A minibinder against a chalcone isomerase domain-containing protein

Target, from Massilia eburnea: MASPTWRDEVPDALVVGRGEMRWLGFRIYRAVLWGDRQPFDPGSKFALQLTYYRSISRDRLVNTSMDEMRRIGSAPRDEVGQTRWRSLLQGAFVDVQPGDQLTGVSIPGYGMRFYHGEKQLADISDPVLAKAFFDIWLNEKSRDPELRSQLLGKSP

Starting binder, 91 residues: SKEAEEKFAKELEKKLEELKKELLEEAKEGKFDGMSYKEIEELFLNKLQNFVIDYGADHGDEITDKEILRVYKRVKKKAKKFLKKTVKKNQ

The two are predicted to dock like this:
């Protein structure tokens, strides 16, 4: 049997919204938020699909994710906890090249799964980490409120 | 600060020199055969931009985005001048 894709995780997925992440005017990735219902409910299954414009190392992806979760206040305060989360994310990411897609699927109450294209990279059964991770884009304290608004399908 | 901007400028200039040497070696090996000037320029500038992005991520508490961009724009001009003299004269 072929392994399931992220589409199997969010049946009848709809585009909630889409946007583009830029930094210093450089295009980094475009993003699509897929949900299973309208209006979007962050407490239901959803997928965040990123298509990169640039090469970014795995370590950079992990470090940036940890930095943002710490800034938002959702990361553990102790170093043991942060080391554990970093290790889990290191197992979930790969180096990306232009055109690569990384898709994170939020599974409420369970955790999250990551895909590179259609290949599952990781299954993280930690719902606290999953919430903190997707909050990088979806929390009101997101560093990029314009991208957040676009992903949530809101007009600026 | 002026010190942070000068430090970044030195690091970015050093990276540019590394990229220049790399380009010349790759061209000698035929890696750009069949590519247009624009394609080669895009590859080269993307490598420079990746260094800028990484630097900003690592030094965000020392240097502002505006300071990074100012240095990048100056060094980008030097990069394009090198590419025109080195790549375009062979096309």
């Amino acid at each position: 049997m072929a392994s399931p894709t992220w589409r199997d995780e969010v049946p009848d997925a709809l585009v909630v919204g889409r946007g583009e992440m830029r930094w210093l005017g450089f295009r980094i990735y475009r993003a699509v938020l897929w949900g299973d219902r309208q209006p979007f409910d962050p407490g239901s299954k959803f997928a965040l699909q990123l298509t990169y414009y640039r090469s970014i190392s795995r370590d950079r992806l992990v470090n940036t994710s940890m930095d943002e979760m710490r800034r938002i206040g959702s990361a553990p305060r102790d170093e043991v906890g942060q080391t554990r989360w970093r290790s889990l994310l290191q197992g979930a990411f790969v180096d990306v090249q232009p055109g690569d897609q990384l898709t994170g699927v939020s599974i409420p109450g369970y955790g999250m799964r990551f895909y590179h294209g259609e290949k599952q990279l990781a299954d993280i059964s930690d719902p606290v980490l999953a919430k903190a991770f997707f909050d990088i884009w979806l929390n009101e304290k997101s560093r990029d409120p314009e991208l957040r608004s676009q992903l949530l399908g809101k007009s600026p | 600060s002026k010190e942070a901007e000068e430090k970044f400028a030195k690091e970015l200039e050093k990276k540019l020199e590394e990229l220049k040497k790399e380009l010349l070696e790759e061209a000698k090996e035929g890696k750009f055969d069949g590519m247009s000037y624009k394609e080669i320029e895009e590859l080269f500038l993307n490598k420079l931009q990746n260094f800028v992005i990484d630097y900003g991520a690592d030094h965000g508490d020392e240097i502002t985005d505006k300071e990074i961009l100012r240095v990048y724009k100056r060094v980008k001009k030097k990069a394009k001048k090198f590419l025109k003299k080195t790549v375009k004269k062979n096309q």

The site on the target combined hydrophobic W23, L24, F26 and I28 with the positively charged R54, in a loop, and R60, in a helix. From the binder's second helix, Q49, V52 and I53 lay against target F26, with I53 also reaching W23 and R54. Binder N46, Q49 and N50 hydrogen-bonded to target R54, while D54 and D58 formed salt bridges with R60. From the third helix, D65 and I68 touched target L24, and Y72 touched F26.

All structures and binding effects here were predicted by computer, not measured in a laboratory. Each variant was compared with the parent sequence, the best design up to that point, and all substitutions were in the binder.

1. In our computational screen, N50Q + G56P + A57V was predicted to leave binding about unchanged. Q50 hydrogen-bonded to the backbone of target S55 instead of R54, while P56 and V57 made fuller contact with target W23 and R60. Binder I53 gained a backbone hydrogen bond to R60, but D58 lost its salt bridge. Gains and losses may have cancelled, and the parent sequence stayed.

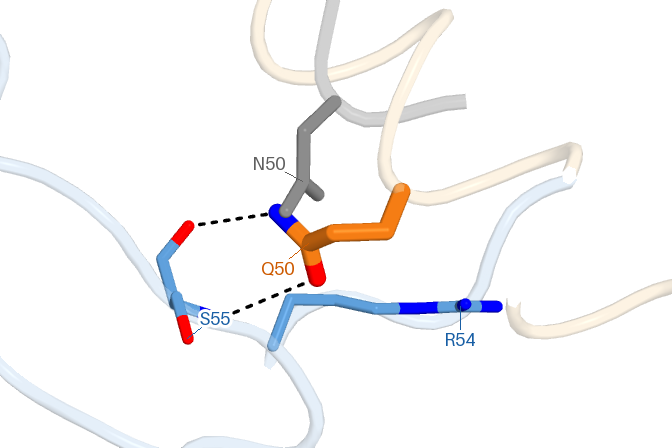
N50Q beside target R54 and S55, with the old side chain gray, the new one orange and target residues blue. Here and below, any dashes link polar atoms that lie close in one sampled model; only those that persist from model to model count as bonds in the text.

2. Regarding the target, the V52W + G56Y + D65Y variant was a far worse predicted binder than the parent sequence. Binder V52 had rested against target F26, G56 had grazed W23, and D65 had touched L24. With three large rings in their place, no reliable complex emerged. Crowding was a plausible cause, and the variant was dropped.

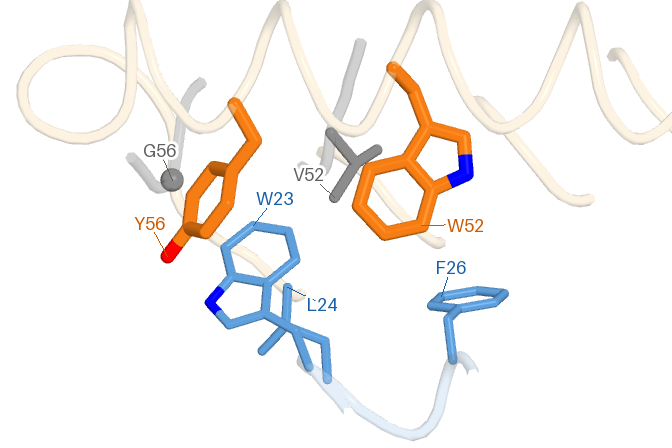
V52W and G56Y near target W23, L24 and F26.

3. With I53F + D58Y, the binder was expected to hold the target far more loosely, and the parent sequence stayed. Binder I53 had fitted among target W23, F26 and R54, where a rigid ring may have been awkward. Tyrosine also lacked the charge D58 had offered target R60. The new arrangement was too uncertain to interpret.

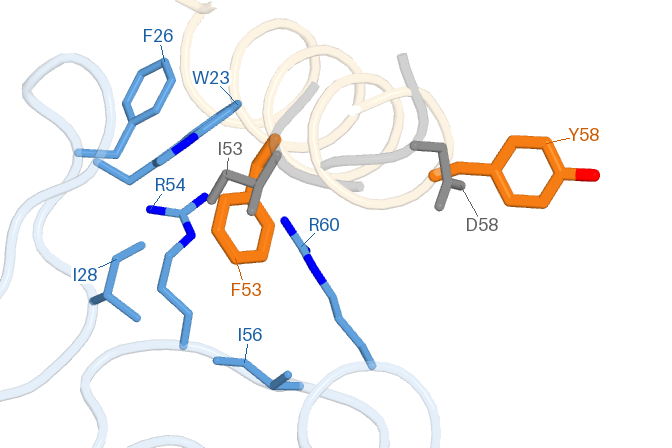
I53F and D58Y with target W23, F26, I28, R54 and R60.

4. In this model, G56Y + D65E appeared to leave the binder better at binding the target. Y56 lay against target W23, which glycine had only brushed. E65, one carbon longer than aspartate, kept the contact with target L24 and also reached W23, forming a hydrogen bond. Fuller engagement of that tryptophan probably helped, and the pair entered the parent sequence.

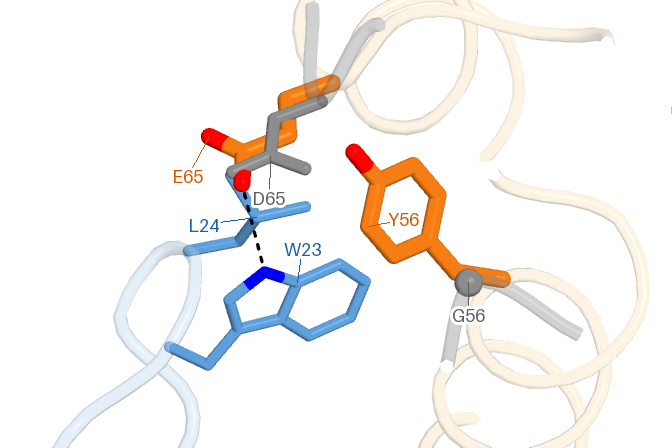
D65E and G56Y beside target W23 and L24.

5. Our screen predicted that Q49Y + Y56V would weaken binding greatly, so it was set aside. Binder Q49 had both touched target F26 and hydrogen-bonded to R54, a double role suited to a slender chain with a polar tip. Tyrosine may not have fitted there, while valine offered target W23 less surface than Y56. No dependable binding geometry was found.

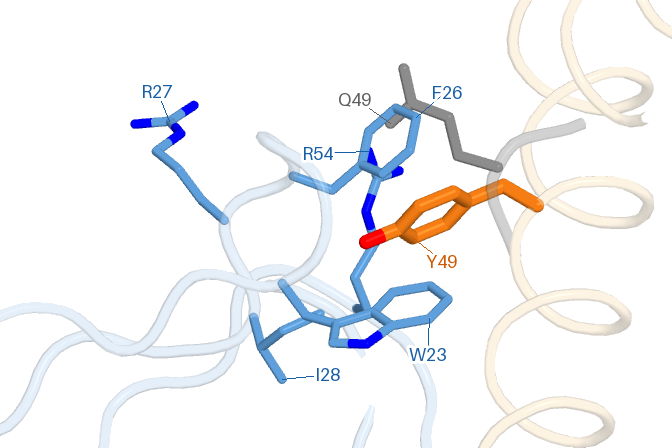
Q49Y among target W23, F26, R27, I28 and R54.

6. The I53P + D54I variant was computed to be a far worse binder than the parent sequence, which stayed. Proline lacks the backbone NH that a helix needs, so it may have distorted the segment facing target W23, F26 and R54. Isoleucine could not reproduce binder D54's salt bridge to target R60. The binder's placement became uncertain.

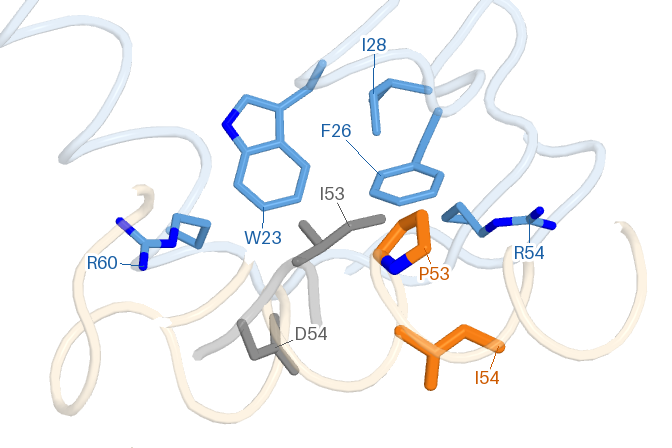
I53P and D54I with target W23, F26, I28, R54 and R60.

7. Carrying F32Y + I53V + E65K, the binder was predicted to bind more loosely, and it was not kept. Binder position 32, in a loop, had no lasting target contact either way. V53 retained target W23 and F26 but no longer touched R54, and binder N46 lost its hydrogen bond to that arginine. K65 kept target L24 but gave up W23. Any of these losses could have contributed.

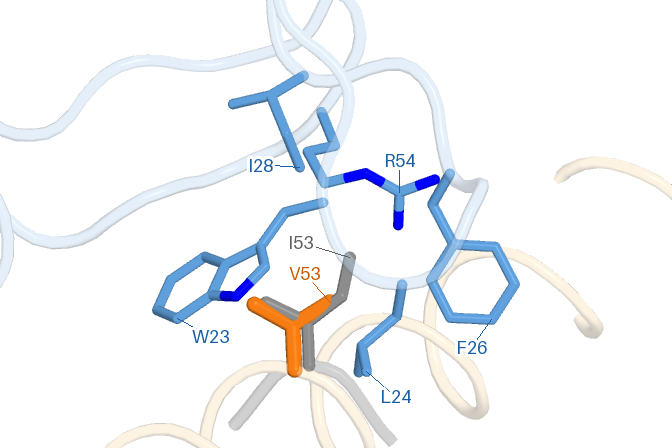
I53V near target W23, L24, F26, I28 and R54.

8. In this model, Y56Q + E65R left the binder worse at binding, and the parent sequence stayed. Q56 hydrogen-bonded to target W23 and touched L24, but R65 kept only L24, losing glutamate's hold on W23. Binder A57 and I68 also lost contact with target R60 and L24, respectively. The new hydrogen bond apparently did not compensate.

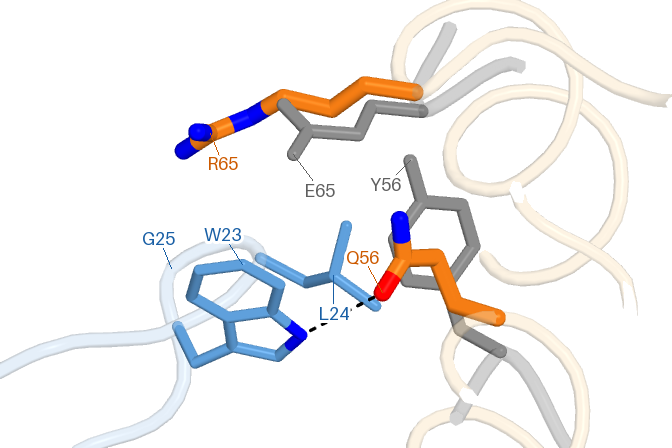
Y56Q and E65R beside target W23, L24 and G25.

9. In the screen, L24E + I53V was predicted to leave binding much the same, so neither substitution was adopted. The binder's own position 24, in its first helix, made no steady target contact before or after. V53 again kept target W23 and F26 while losing R54, and binder D58 lost its salt bridge. Valine, branched like isoleucine, thus seemed tolerable, hinting that it did not alone explain variant 7.

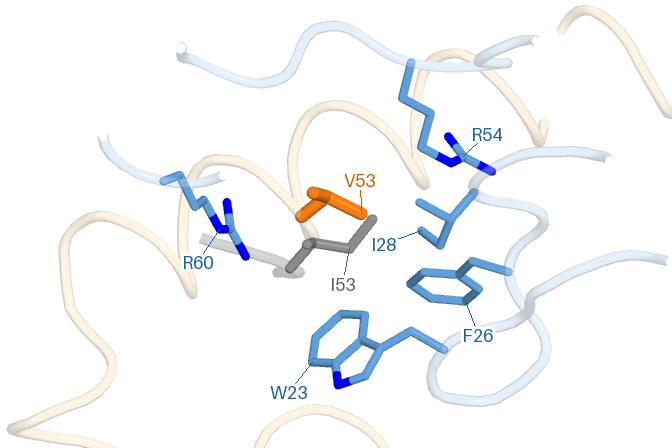
I53V with target W23, F26, I28, R54 and R60.

10. The Q49W + D54Q variant was a far worse predicted binder and was discarded. Tryptophan put a bulky ring where binder Q49 had met target F26 and R54, and glutamine removed the charge that binder D54 had paired with target R60. Without a trustworthy complex, the two effects could not be separated.

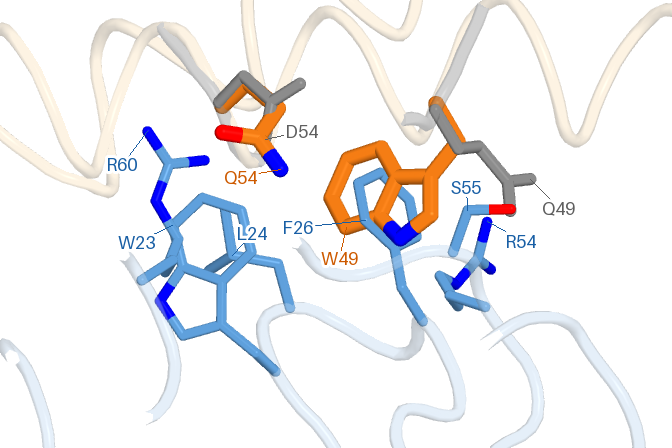
Q49W and D54Q, laid onto the earlier design's pose, near target F26, R54, S55 and R60.

11. With Q49W + Y56L + D58W, the binder was expected to bind far more loosely, leaving the parent sequence in place. Binder Q49's hydrogen-bonding amide, Y56's ring against target W23 and D58's charge beside R60 all gave way to hydrophobic side chains. No convincing complex formed, suggesting that hydrophobic bulk was no substitute for fit.

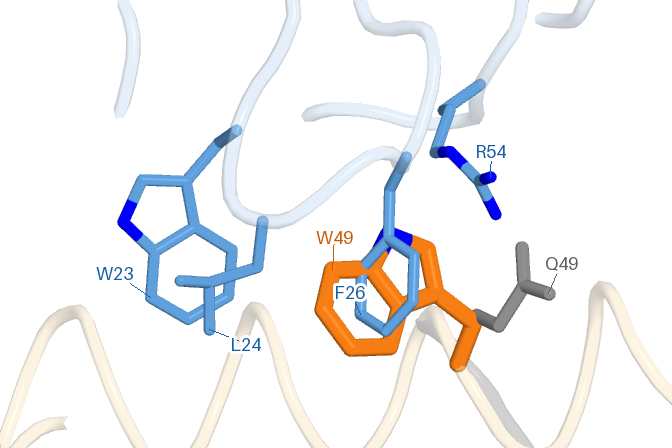
Q49W, laid onto the earlier design's pose, near target W23, L24, F26 and R54.

12. In this model, I53D + A57E made the binder much worse at binding, and it was rejected. Acids might seem natural partners for target R54 and R60, but binder I53 had also covered the rings of W23 and F26, where burying a charge would be costly. Glutamate replaced the small A57 that had touched target R60. The binder found no well-defined position.

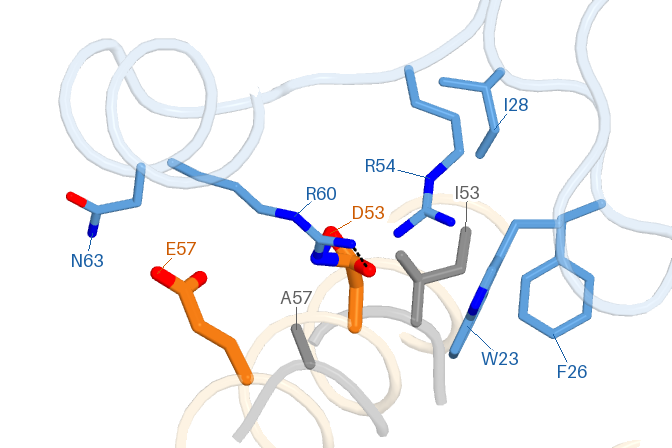
I53D and A57E with target W23, F26, I28, R54 and R60.

13. The screen predicted much weaker binding for Q49Y + A57L + Y72M, and the parent sequence stayed. Binder Q49 and Y72 had both contacted target F26, so two of that ring's partners changed together, while leucine added bulk beside target R60. The modelled complex was too uncertain to show which mattered.

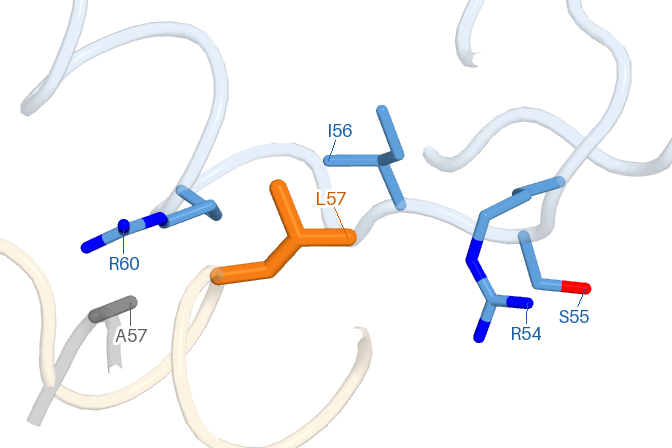
A57L near target R54, S55, I56 and R60.

14. The Q49N + V52P variant was computed to be a far worse binder and was not retained. Asparagine kept glutamine's amide but may have been too short to reach target R54. Proline risked bending the helix where binder V52 had met target W23 and F26. No reliable geometry was available to check either idea.

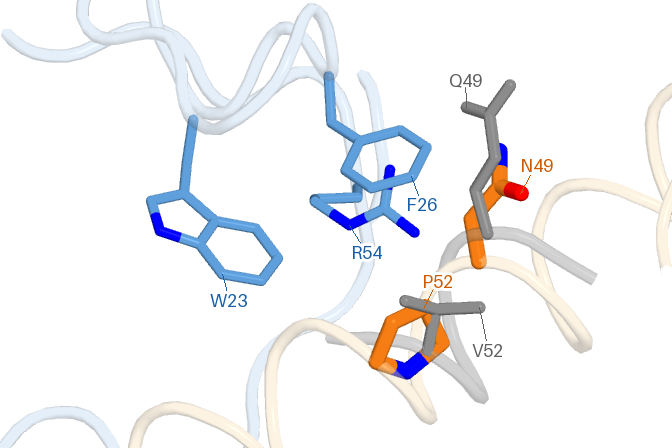
Q49N and V52P beside target W23, F26 and R54.

15. With N50T + D54H + E65K, the binder was predicted to hold the target more tightly, and this became the parent sequence. T50 only skimmed target R54 and S55, giving up a hydrogen bond, and H54 leaned against R60 in place of a salt bridge. K65 kept target L24 but lost W23. Binder N46 gained a hydrogen bond to the backbone of target Y53, while A57 and I68 lost contact with R60 and L24. With so many losses, the contacts did not readily explain the gain.

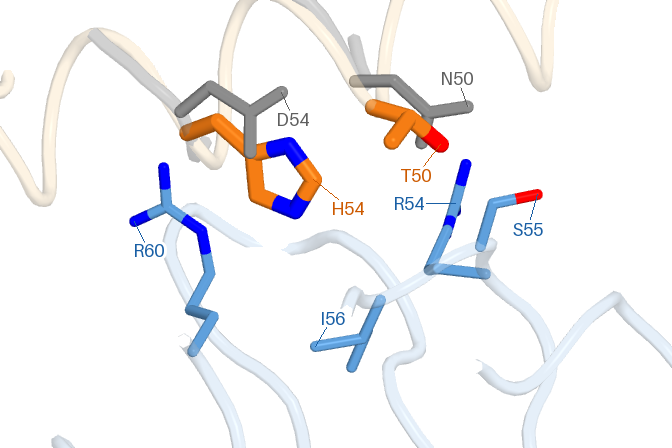
D54H and N50T with target R54, S55, I56 and R60.

16. In this model, Q49R + I53L + Y72E left the binder far worse at binding, so the parent sequence stayed. Arginine brought positive charge near target R54, and glutamate replaced a ring that had touched F26. Leucine branches differently from binder I53, which now contacted target I28 as well as W23, F26 and R54. Repulsion or poor fit may explain why no dependable complex appeared.

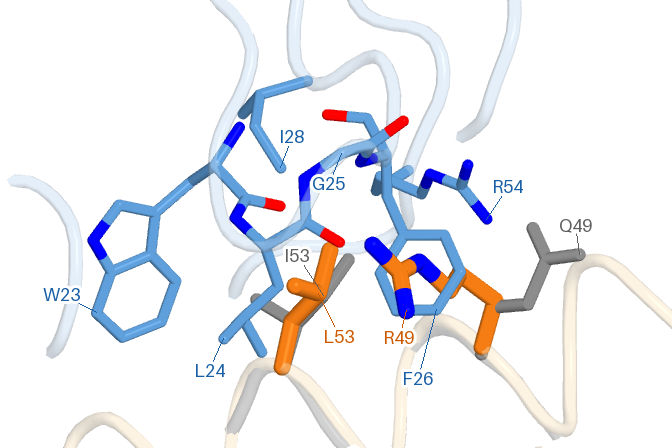
I53L and Q49R, laid onto the earlier design's pose, near target W23, F26, I28 and R54.

17. In the screen, H54L + K65Y was predicted to weaken binding greatly and was dropped. Yet L54 still touched target R60, Y65 still touched L24, and binder I68 regained L24. These contacts did not account for the result, although leucine's lack of a polar group beside an arginine may have mattered.

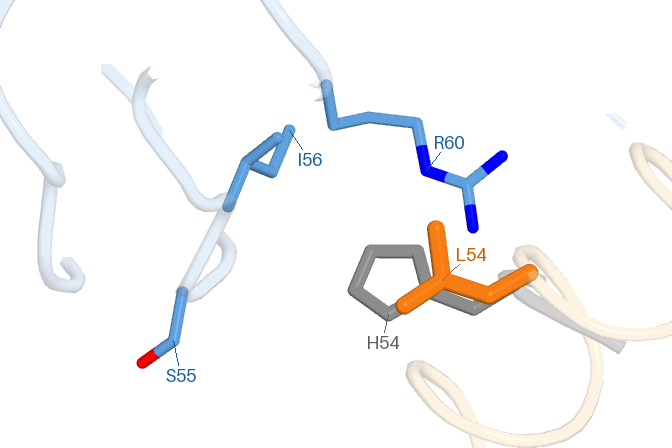
H54L beside target S55, I56 and R60.

18. The Y56G + L69W variant was a better predicted binder and replaced the parent sequence. W69 contacted target F26, as leucine had, but with a broad aromatic surface. G56 only grazed target W23, and binder A57 lost that contact, while K65 reached W23 and I68 met both W23 and L24. The third helix may have settled closer, though neither substitution was tested alone.

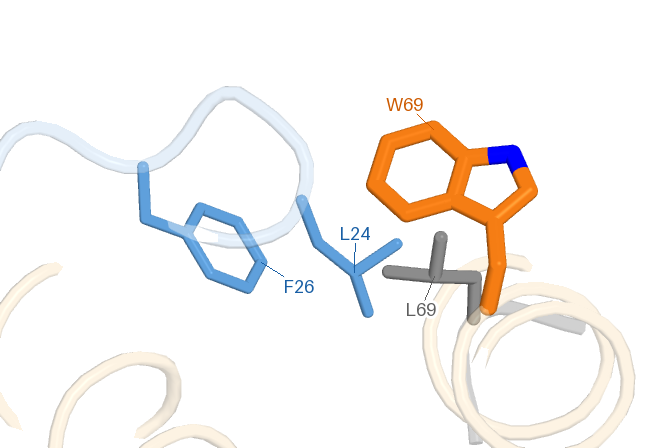
L69W beside target L24 and F26.

Variant 18 was the best design overall, with a confidently modelled interface and far better predicted binding than the start. It carried N50T + D54H + D65K + L69W, with position 56 back to glycine.

Final binder: SKEAEEKFAKELEKKLEELKKELLEEAKEGKFDGMSYKEIEELFLNKLQTFVIHYGADHGDEITKKEIWRVYKRVKKKAKKFLKKTVKKNQ

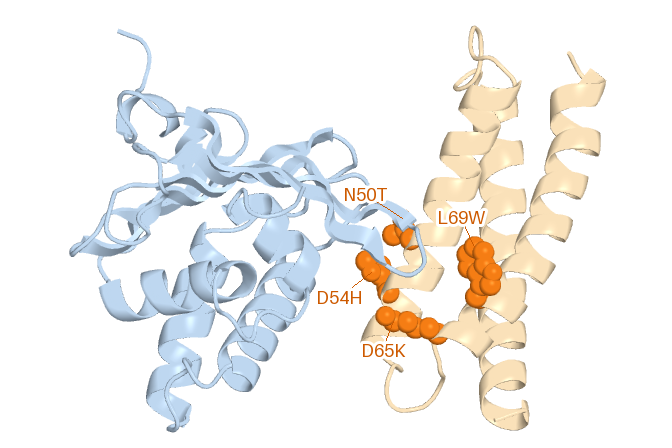
The final complex, with the target pale blue, the binder pale orange and side chains that differ from the start as orange spheres.

The predictions favored a binder that surrounded the target's hydrophobic residues. Binder V52, I53, W69 and Y72 covered target F26, while K65 and I68 covered W23 and L24. Position 53 suited a compact, branched hydrophobic side chain, with isoleucine also reaching target I28 and R54, and valine tolerated in one variant. Position 69 accommodated a large ring, whereas position 56 did not require one.

Near the target's arginines, the predictions favored polar side chains. Binder Q49 linked target F26 and R54, and every variant replacing it fared far worse, though always alongside other substitutions. Binder N46 and H54 hydrogen-bonded to the backbones of target Y53 and S55, and H54 and the acidic D58 engaged R60. Since substitutions always came in groups, the cautions remained inferences: avoid replacing binder Q49, proline at 52 or 53, a charge or aromatic ring at 53, and purely hydrophobic side chains at 54.